Nanobody variants against a Photobacterium HigA protein

The target is an addiction module antidote protein of the HigA family, from Photobacterium. The site combines helices and adjoining loops, offering hydrophobic side chains alongside exposed backbone and polar groups.

Target sequence: MKNKPVAVGIILKEEFLEPMGITIVMLSEAMGVHRNTVSAIVNGKNINVTQAVLLASALGTSSEFWLNLQHNVDLWNARKMFEEVSKNIQAFDVNSLISNGYQ

The binder is a 121-residue nanobody (VHH) with this starting sequence: QWQLVESGGGLVQAGGSLRLSCTASGFILSKYATAWYRQTAGNEREWVAFITTGGLTVYAKSVKGRFTISRDNAKNTVYLQMNSLKPEDTAVYYCATKRVYEEEFRAEVYWGQGTPVTVSS

Numbering is sequential along each chain, not by an antibody scheme. Every structure and binding outcome here comes from computation rather than experiment. Each mutant is built from and compared with the parent sequence, meaning the best binder design so far.

1. Is predicted binding to the target diminished in the R106K mutant? No, it is essentially undiminished. The binder's Arg106, in CDR3, rests against target Glu15, and lysine does the same. Both are long and positively charged, which plausibly makes them interchangeable beside an acidic residue. The parent sequence keeps arginine.

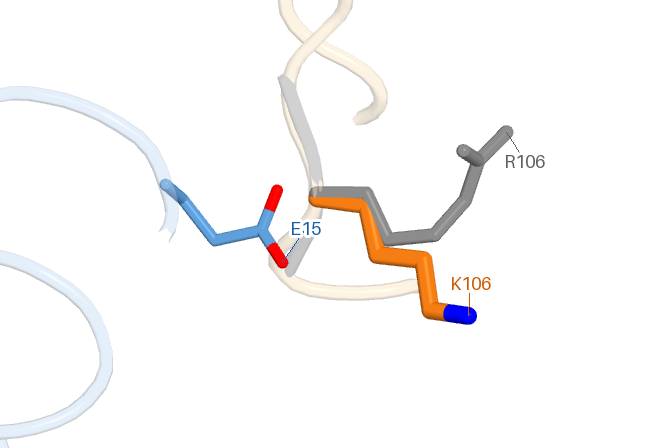
R106K beside target Glu15, with the old side chain in gray, the new one in orange and the target in blue. Dashes in these pictures mark polar contacts in a single prediction; the text goes by what most predictions agree on, which may be fewer bonds.

2. Is A33K likely to hurt the interaction with the target? Yes, it is predicted to hurt. Ala33 in CDR1 sets its methyl group against target Leu59, while the lysine mutant cannot be placed reliably. A long, charged side chain probably fits poorly in this close hydrophobic contact, and alanine stays.

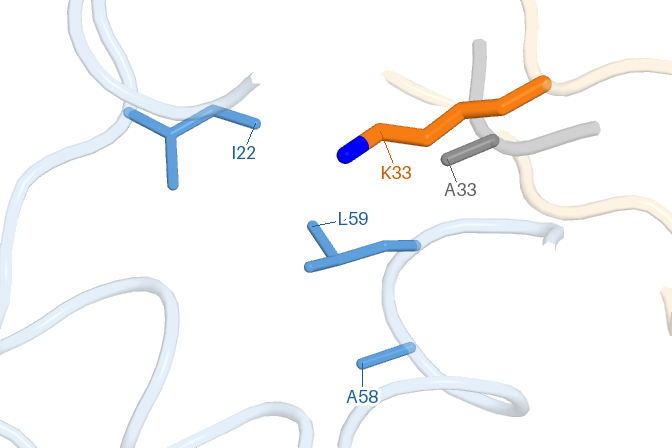
A33K with target Ile22, Ala58 and Leu59.

3. Is the E102F mutant expected to bind less or more avidly than the parent sequence? Far less avidly. Glu102 in CDR3 hydrogen-bonds to both the backbone and the side chain of target Ser62, and lies against target Phe65. The mutant has no dependable modelled arrangement, but phenylalanine cannot form those bonds, a likely reason for the loss.

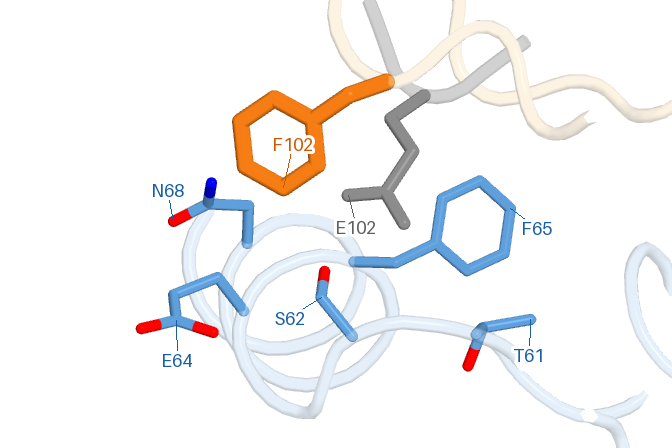
E102F with target Thr61, Ser62, Glu64, Phe65 and Asn68.

4. Does E102N+V109Q make the modelled association less stable? Yes, it becomes less stable. Asparagine shortens and neutralises the side chain that reaches target Ser62. Glutamine puts a polar group where Val109, also in CDR3, covers target Pro19 and Met20. The new contacts are uncertain, and either edit or both could be responsible.

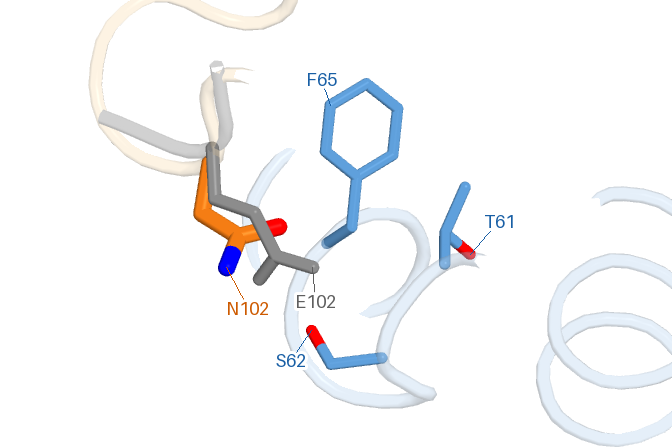
E102N with target Thr61, Ser62 and Phe65.

5. In predicted binding, is E102Y an improvement or a regression over the parent sequence? A large regression. Tyrosine has a hydroxyl that can hydrogen-bond, but carries it on a bulky, neutral ring. Its placement is unresolved, and it presumably cannot reproduce the way glutamate meets target Ser62.

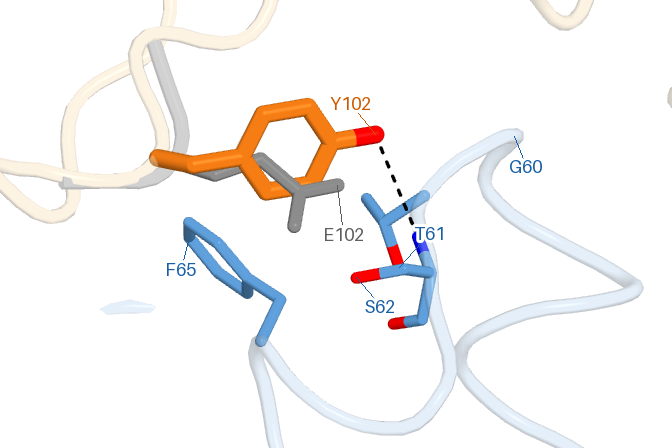
E102Y with target Gly60, Thr61, Ser62 and Phe65.

6. How would you characterise the computed binding outcome of E102L? Binding is greatly impaired. Leucine could in principle lie against target Phe65, though no reliable structure shows this, and it offers target Ser62 no polar partner. Hydrophobic contact alone seems a poor substitute for glutamate's hydrogen bonds.

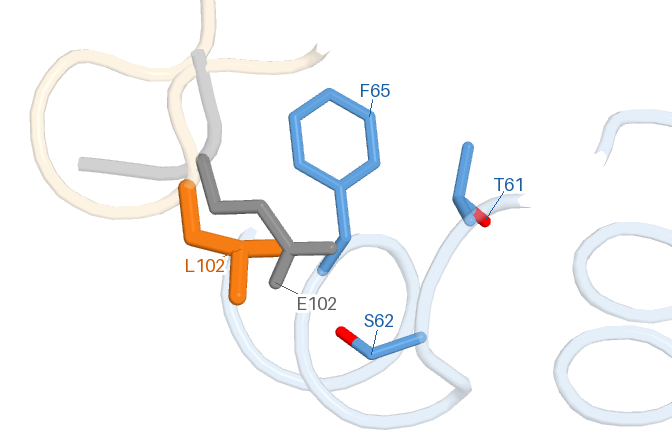
E102L with target Thr61, Ser62 and Phe65.

7. Is predicted binding diminished in the F50V mutant? Yes, it is diminished. Phe50 in CDR2 leans on Ala30 in a target helix. Where valine settles is unclear, but it is probably too short to fill the space that the ring occupies. Phenylalanine is retained.

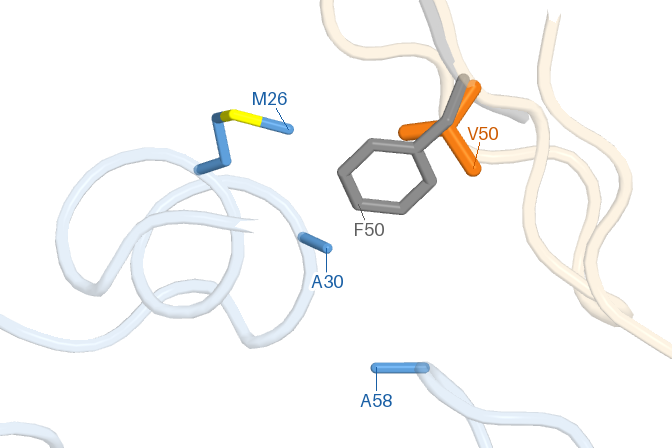
F50V with target Met26, Ala30 and Ala58.

8. Is Y101S+E102D likely to hurt the interaction? Yes, it is predicted to hurt badly. In the parent sequence, Tyr101 of CDR3 only grazes target Phe65, while Glu102 bonds to target Ser62. Aspartate keeps the charge but is one carbon shorter, so reach may matter. With no trustworthy geometry and the tyrosine ring also removed, neither edit can be blamed alone.

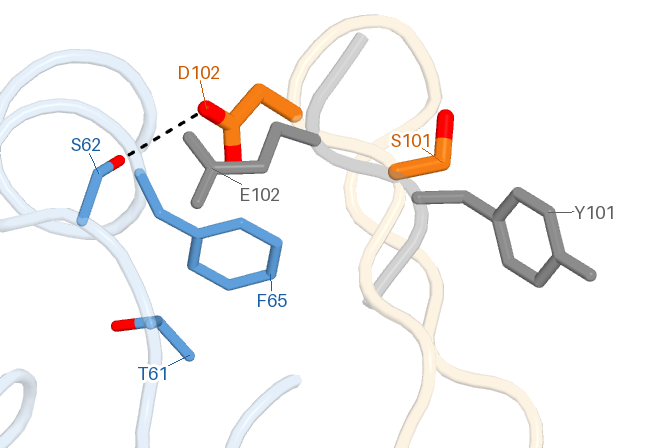
Y101S+E102D with target Thr61, Ser62 and Phe65.

9. Is the T97V mutant expected to bind less or more avidly than the parent sequence? Less avidly. Thr97, at the base of CDR3, has no consistent contact with the target, and the mutant's position is uncertain. Valine is similar in shape, with a methyl replacing the hydroxyl. The contacts do not explain this loss.

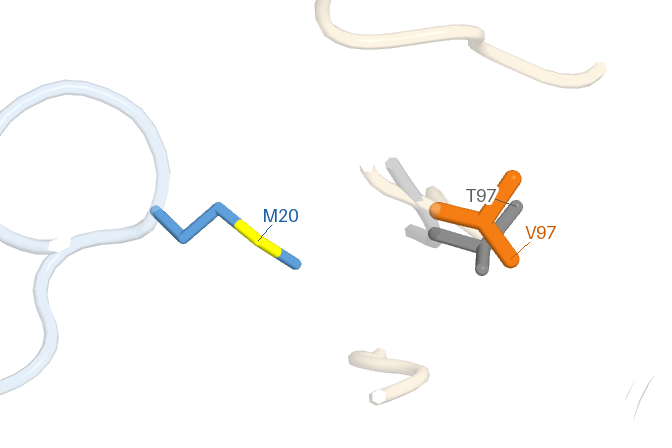
T97V with target Met20.

10. Does G54E make the modelled association less stable? No, stability is about the same. Gly54 in CDR2 just brushes target Ser57, as does the glutamate that replaces it. The added side chain probably lies at the rim of the interface, where its charge can stay in water. The edit is not carried forward.

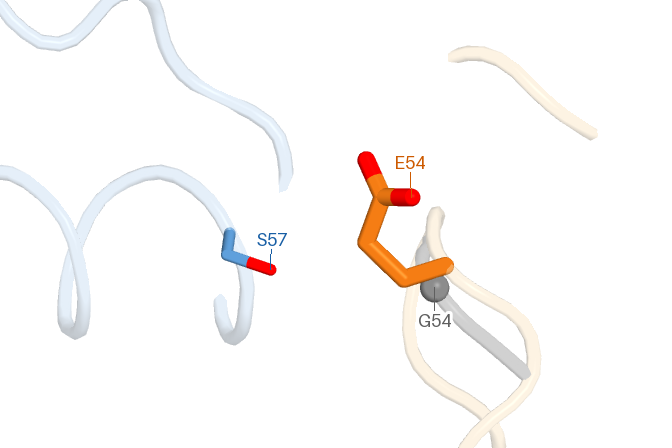
G54E with target Ser57.

11. In predicted binding, is F105L+R106N an improvement or a regression? A large regression. Phe105 in CDR3 nestles against target Phe65, Asn68 and Leu69, and the binder's Arg106 lies along target Glu15. Leucine offers less surface than the ring, and asparagine gives up length and charge. Both could contribute, but the mutant cannot be positioned with confidence and the effects are not separated.

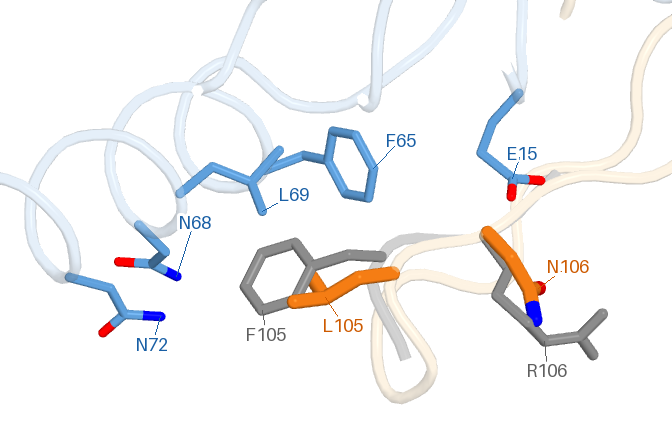
F105L+R106N with target Glu15, Phe65, Asn68, Leu69 and Asn72.

12. What is the computed binding outcome of V100L+Y101N? Binding is impaired. Val100 in CDR3 fits among target Phe16, Thr61 and Phe65, whereas the binder's Tyr101 makes only glancing contact. The edits enlarge the first residue and shrink the second. Neither new side chain is reliably located, and this pair alone cannot show which matters.

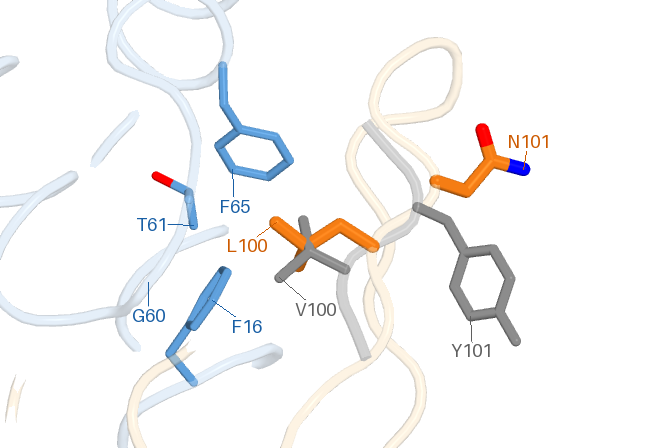
V100L+Y101N with target Phe16, Gly60, Thr61 and Phe65.

13. Is predicted binding diminished with V100L alone? Yes, it is diminished, so this edit does harm without any change to the binder's Tyr101. Leucine's contacts are undetermined, but since it is also hydrophobic, the space between target Phe16 and Phe65 seems to favor valine's compact shape. Valine stays.

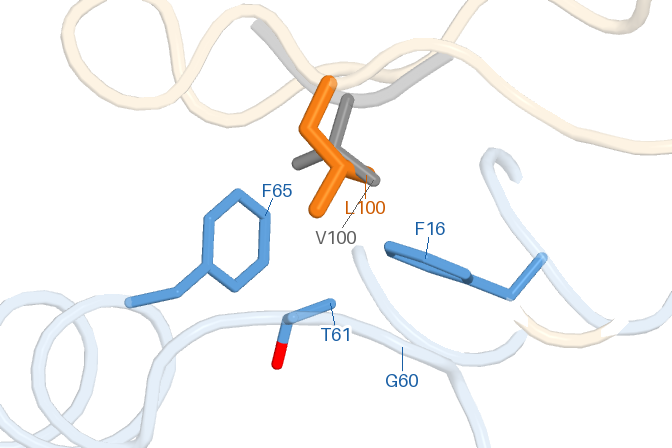
V100L with target Phe16, Gly60, Thr61 and Phe65.

14. Is Y101P+V109F likely to hurt the interaction? Yes, the predicted damage is large. Replacing Tyr101, which skims target Phe65, with proline could distort the CDR3 backbone. Phenylalanine could crowd target Pro19 and Met20, where the binder's Val109 sits. No dependable structure distinguishes these possibilities, and the parent sequence is still the starting design.

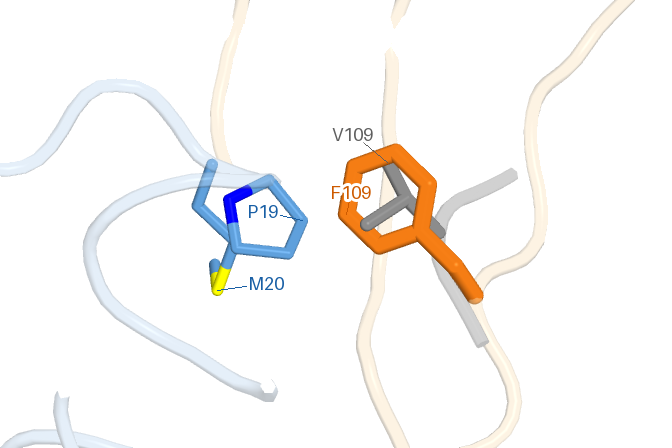
V109F with target Pro19 and Met20.

15. Is the K98N mutant expected to bind less or more avidly than the parent sequence? More avidly. Lys98 in CDR3 lies against target Phe16 and Met20 and hydrogen-bonds to the backbone of target Leu59. Asparagine keeps both nonpolar neighbors but lacks that bond in this model. The gain may come from taking a charge out of hydrophobic surroundings, where shedding its water is costly. K98N joins the parent sequence.

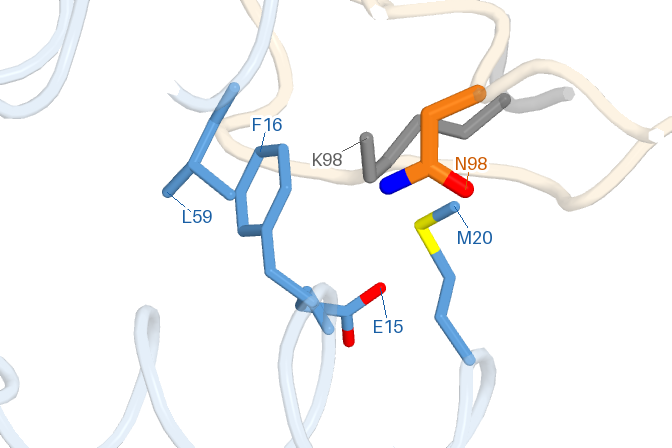
K98N with target Glu15, Phe16, Met20 and Leu59.

16. Does R106Y make the modelled association less stable? Yes, it becomes less stable. Tyrosine still rests on target Glu15, and the binder's Glu102 even gains close contact with target Ser62. Since lysine is tolerated at position 106 and neutral tyrosine is not, a positive charge near target Glu15 probably helps. Arginine is kept.

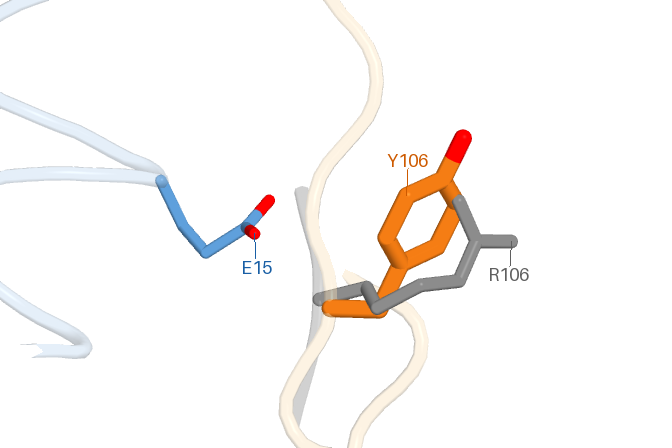
R106Y with target Glu15.

17. In predicted binding, is Y32R an improvement or a regression over the parent sequence? An improvement. This CDR1 residue only grazes target Gly60, whether tyrosine or arginine, so its own contacts do not explain the result. Elsewhere, the binder's Asn98 gains a hydrogen bond to the backbone of target Leu59, and its Val109 settles against target Met20. The benefit may be indirect, through better seating of CDR3. Y32R is carried forward.

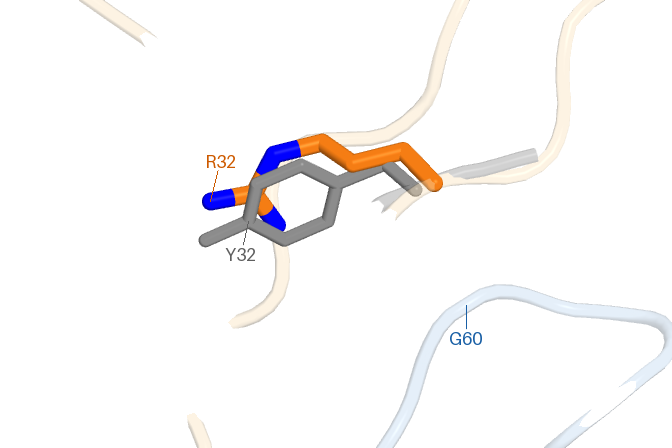
Y32R with target Gly60.

18. How would you characterise the computed binding outcome of F50Y? Binding is about unchanged. In the current parent sequence, Phe50 contacts target Ile22 and Ala30. Tyrosine keeps both, reaches target Met26 and hydrogen-bonds to the backbone of target Ala58. The cost of burying a hydroxyl may offset these additions. Taken with F50V, this suggests that the ring is what counts. Phenylalanine stays.

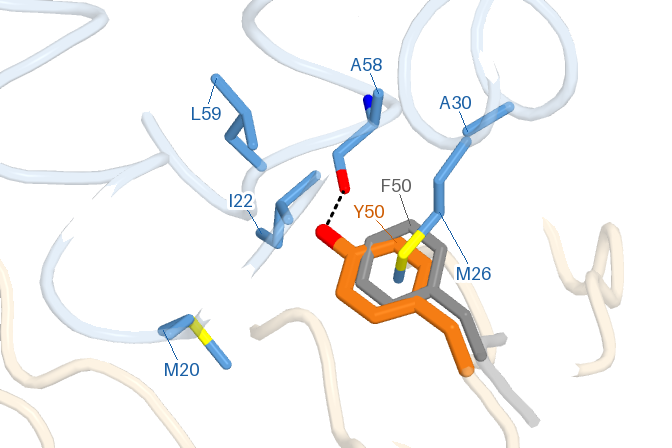
F50Y with target Met20, Ile22, Met26, Ala30, Ala58 and Leu59.

19. Is predicted binding diminished in the T53P+L56R mutant? No, it is enhanced. In CDR2, Thr53 hydrogen-bonds to the backbone of target Ser57, and proline trades that bonding for contact with target Gly60. The binder's Leu56 scarcely reaches target Glu29 and Ala30, whereas arginine lies against Ala30 and hydrogen-bonds to its backbone. Proline may stiffen the loop while arginine anchors it, but neither edit is tested alone. Both are kept.

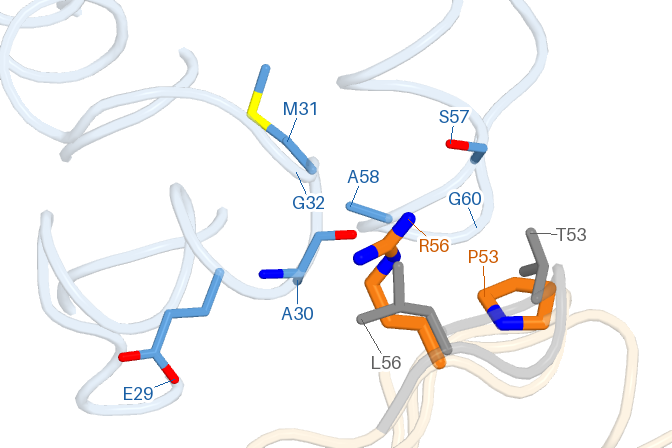
T53P+L56R with target residues including Glu29, Ala30, Ser57 and Gly60.

The best design overall carries Y32R+T53P+L56R+K98N. It is predicted to bind far better than the starting design, and its interface is modelled with confidence.

Final sequence: QWQLVESGGGLVQAGGSLRLSCTASGFILSKRATAWYRQTAGNEREWVAFITPGGRTVYAKSVKGRFTISRDNAKNTVYLQMNSLKPEDTAVYYCATNRVYEEEFRAEVYWGQGTPVTVSS

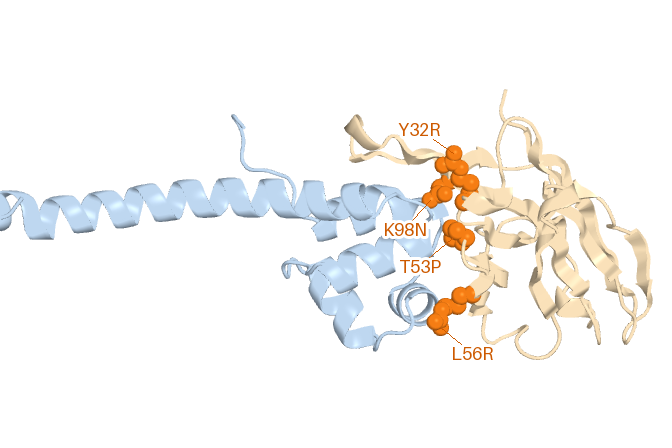
The final complex, with the target in pale blue, the binder in pale orange and the side chains that differ from the start as orange spheres.

The predictions favor a binder that covers this target's hydrophobic patches and hydrogen-bonds to the groups around them. In CDR3, that means glutamate at 102 for target Ser62, compact valine at 100 between target Phe16 and Phe65, neutral asparagine rather than lysine at 98, and arginine or lysine at 106 beside target Glu15. The binder's Phe105 and Val109 also cover nonpolar surface, though they are changed only in paired edits.

Outside CDR3, the predictions favor small alanine at 33 against target Leu59, an aromatic ring at 50 over target Ala30, arginine at 32, and proline at 53 together with arginine at 56. The binder's framework residues Tyr37 and Trp47 meet target Met20 and Met26, and its Thr52, Val58 and Ala107 add further contacts, all untested by edits.

The changes to avoid, on these predictions, are aromatic or aliphatic replacements for the binder's Glu102, extra bulk at 33 or 100, a small side chain at 50, loss of the positive charge at 106, and valine at 97.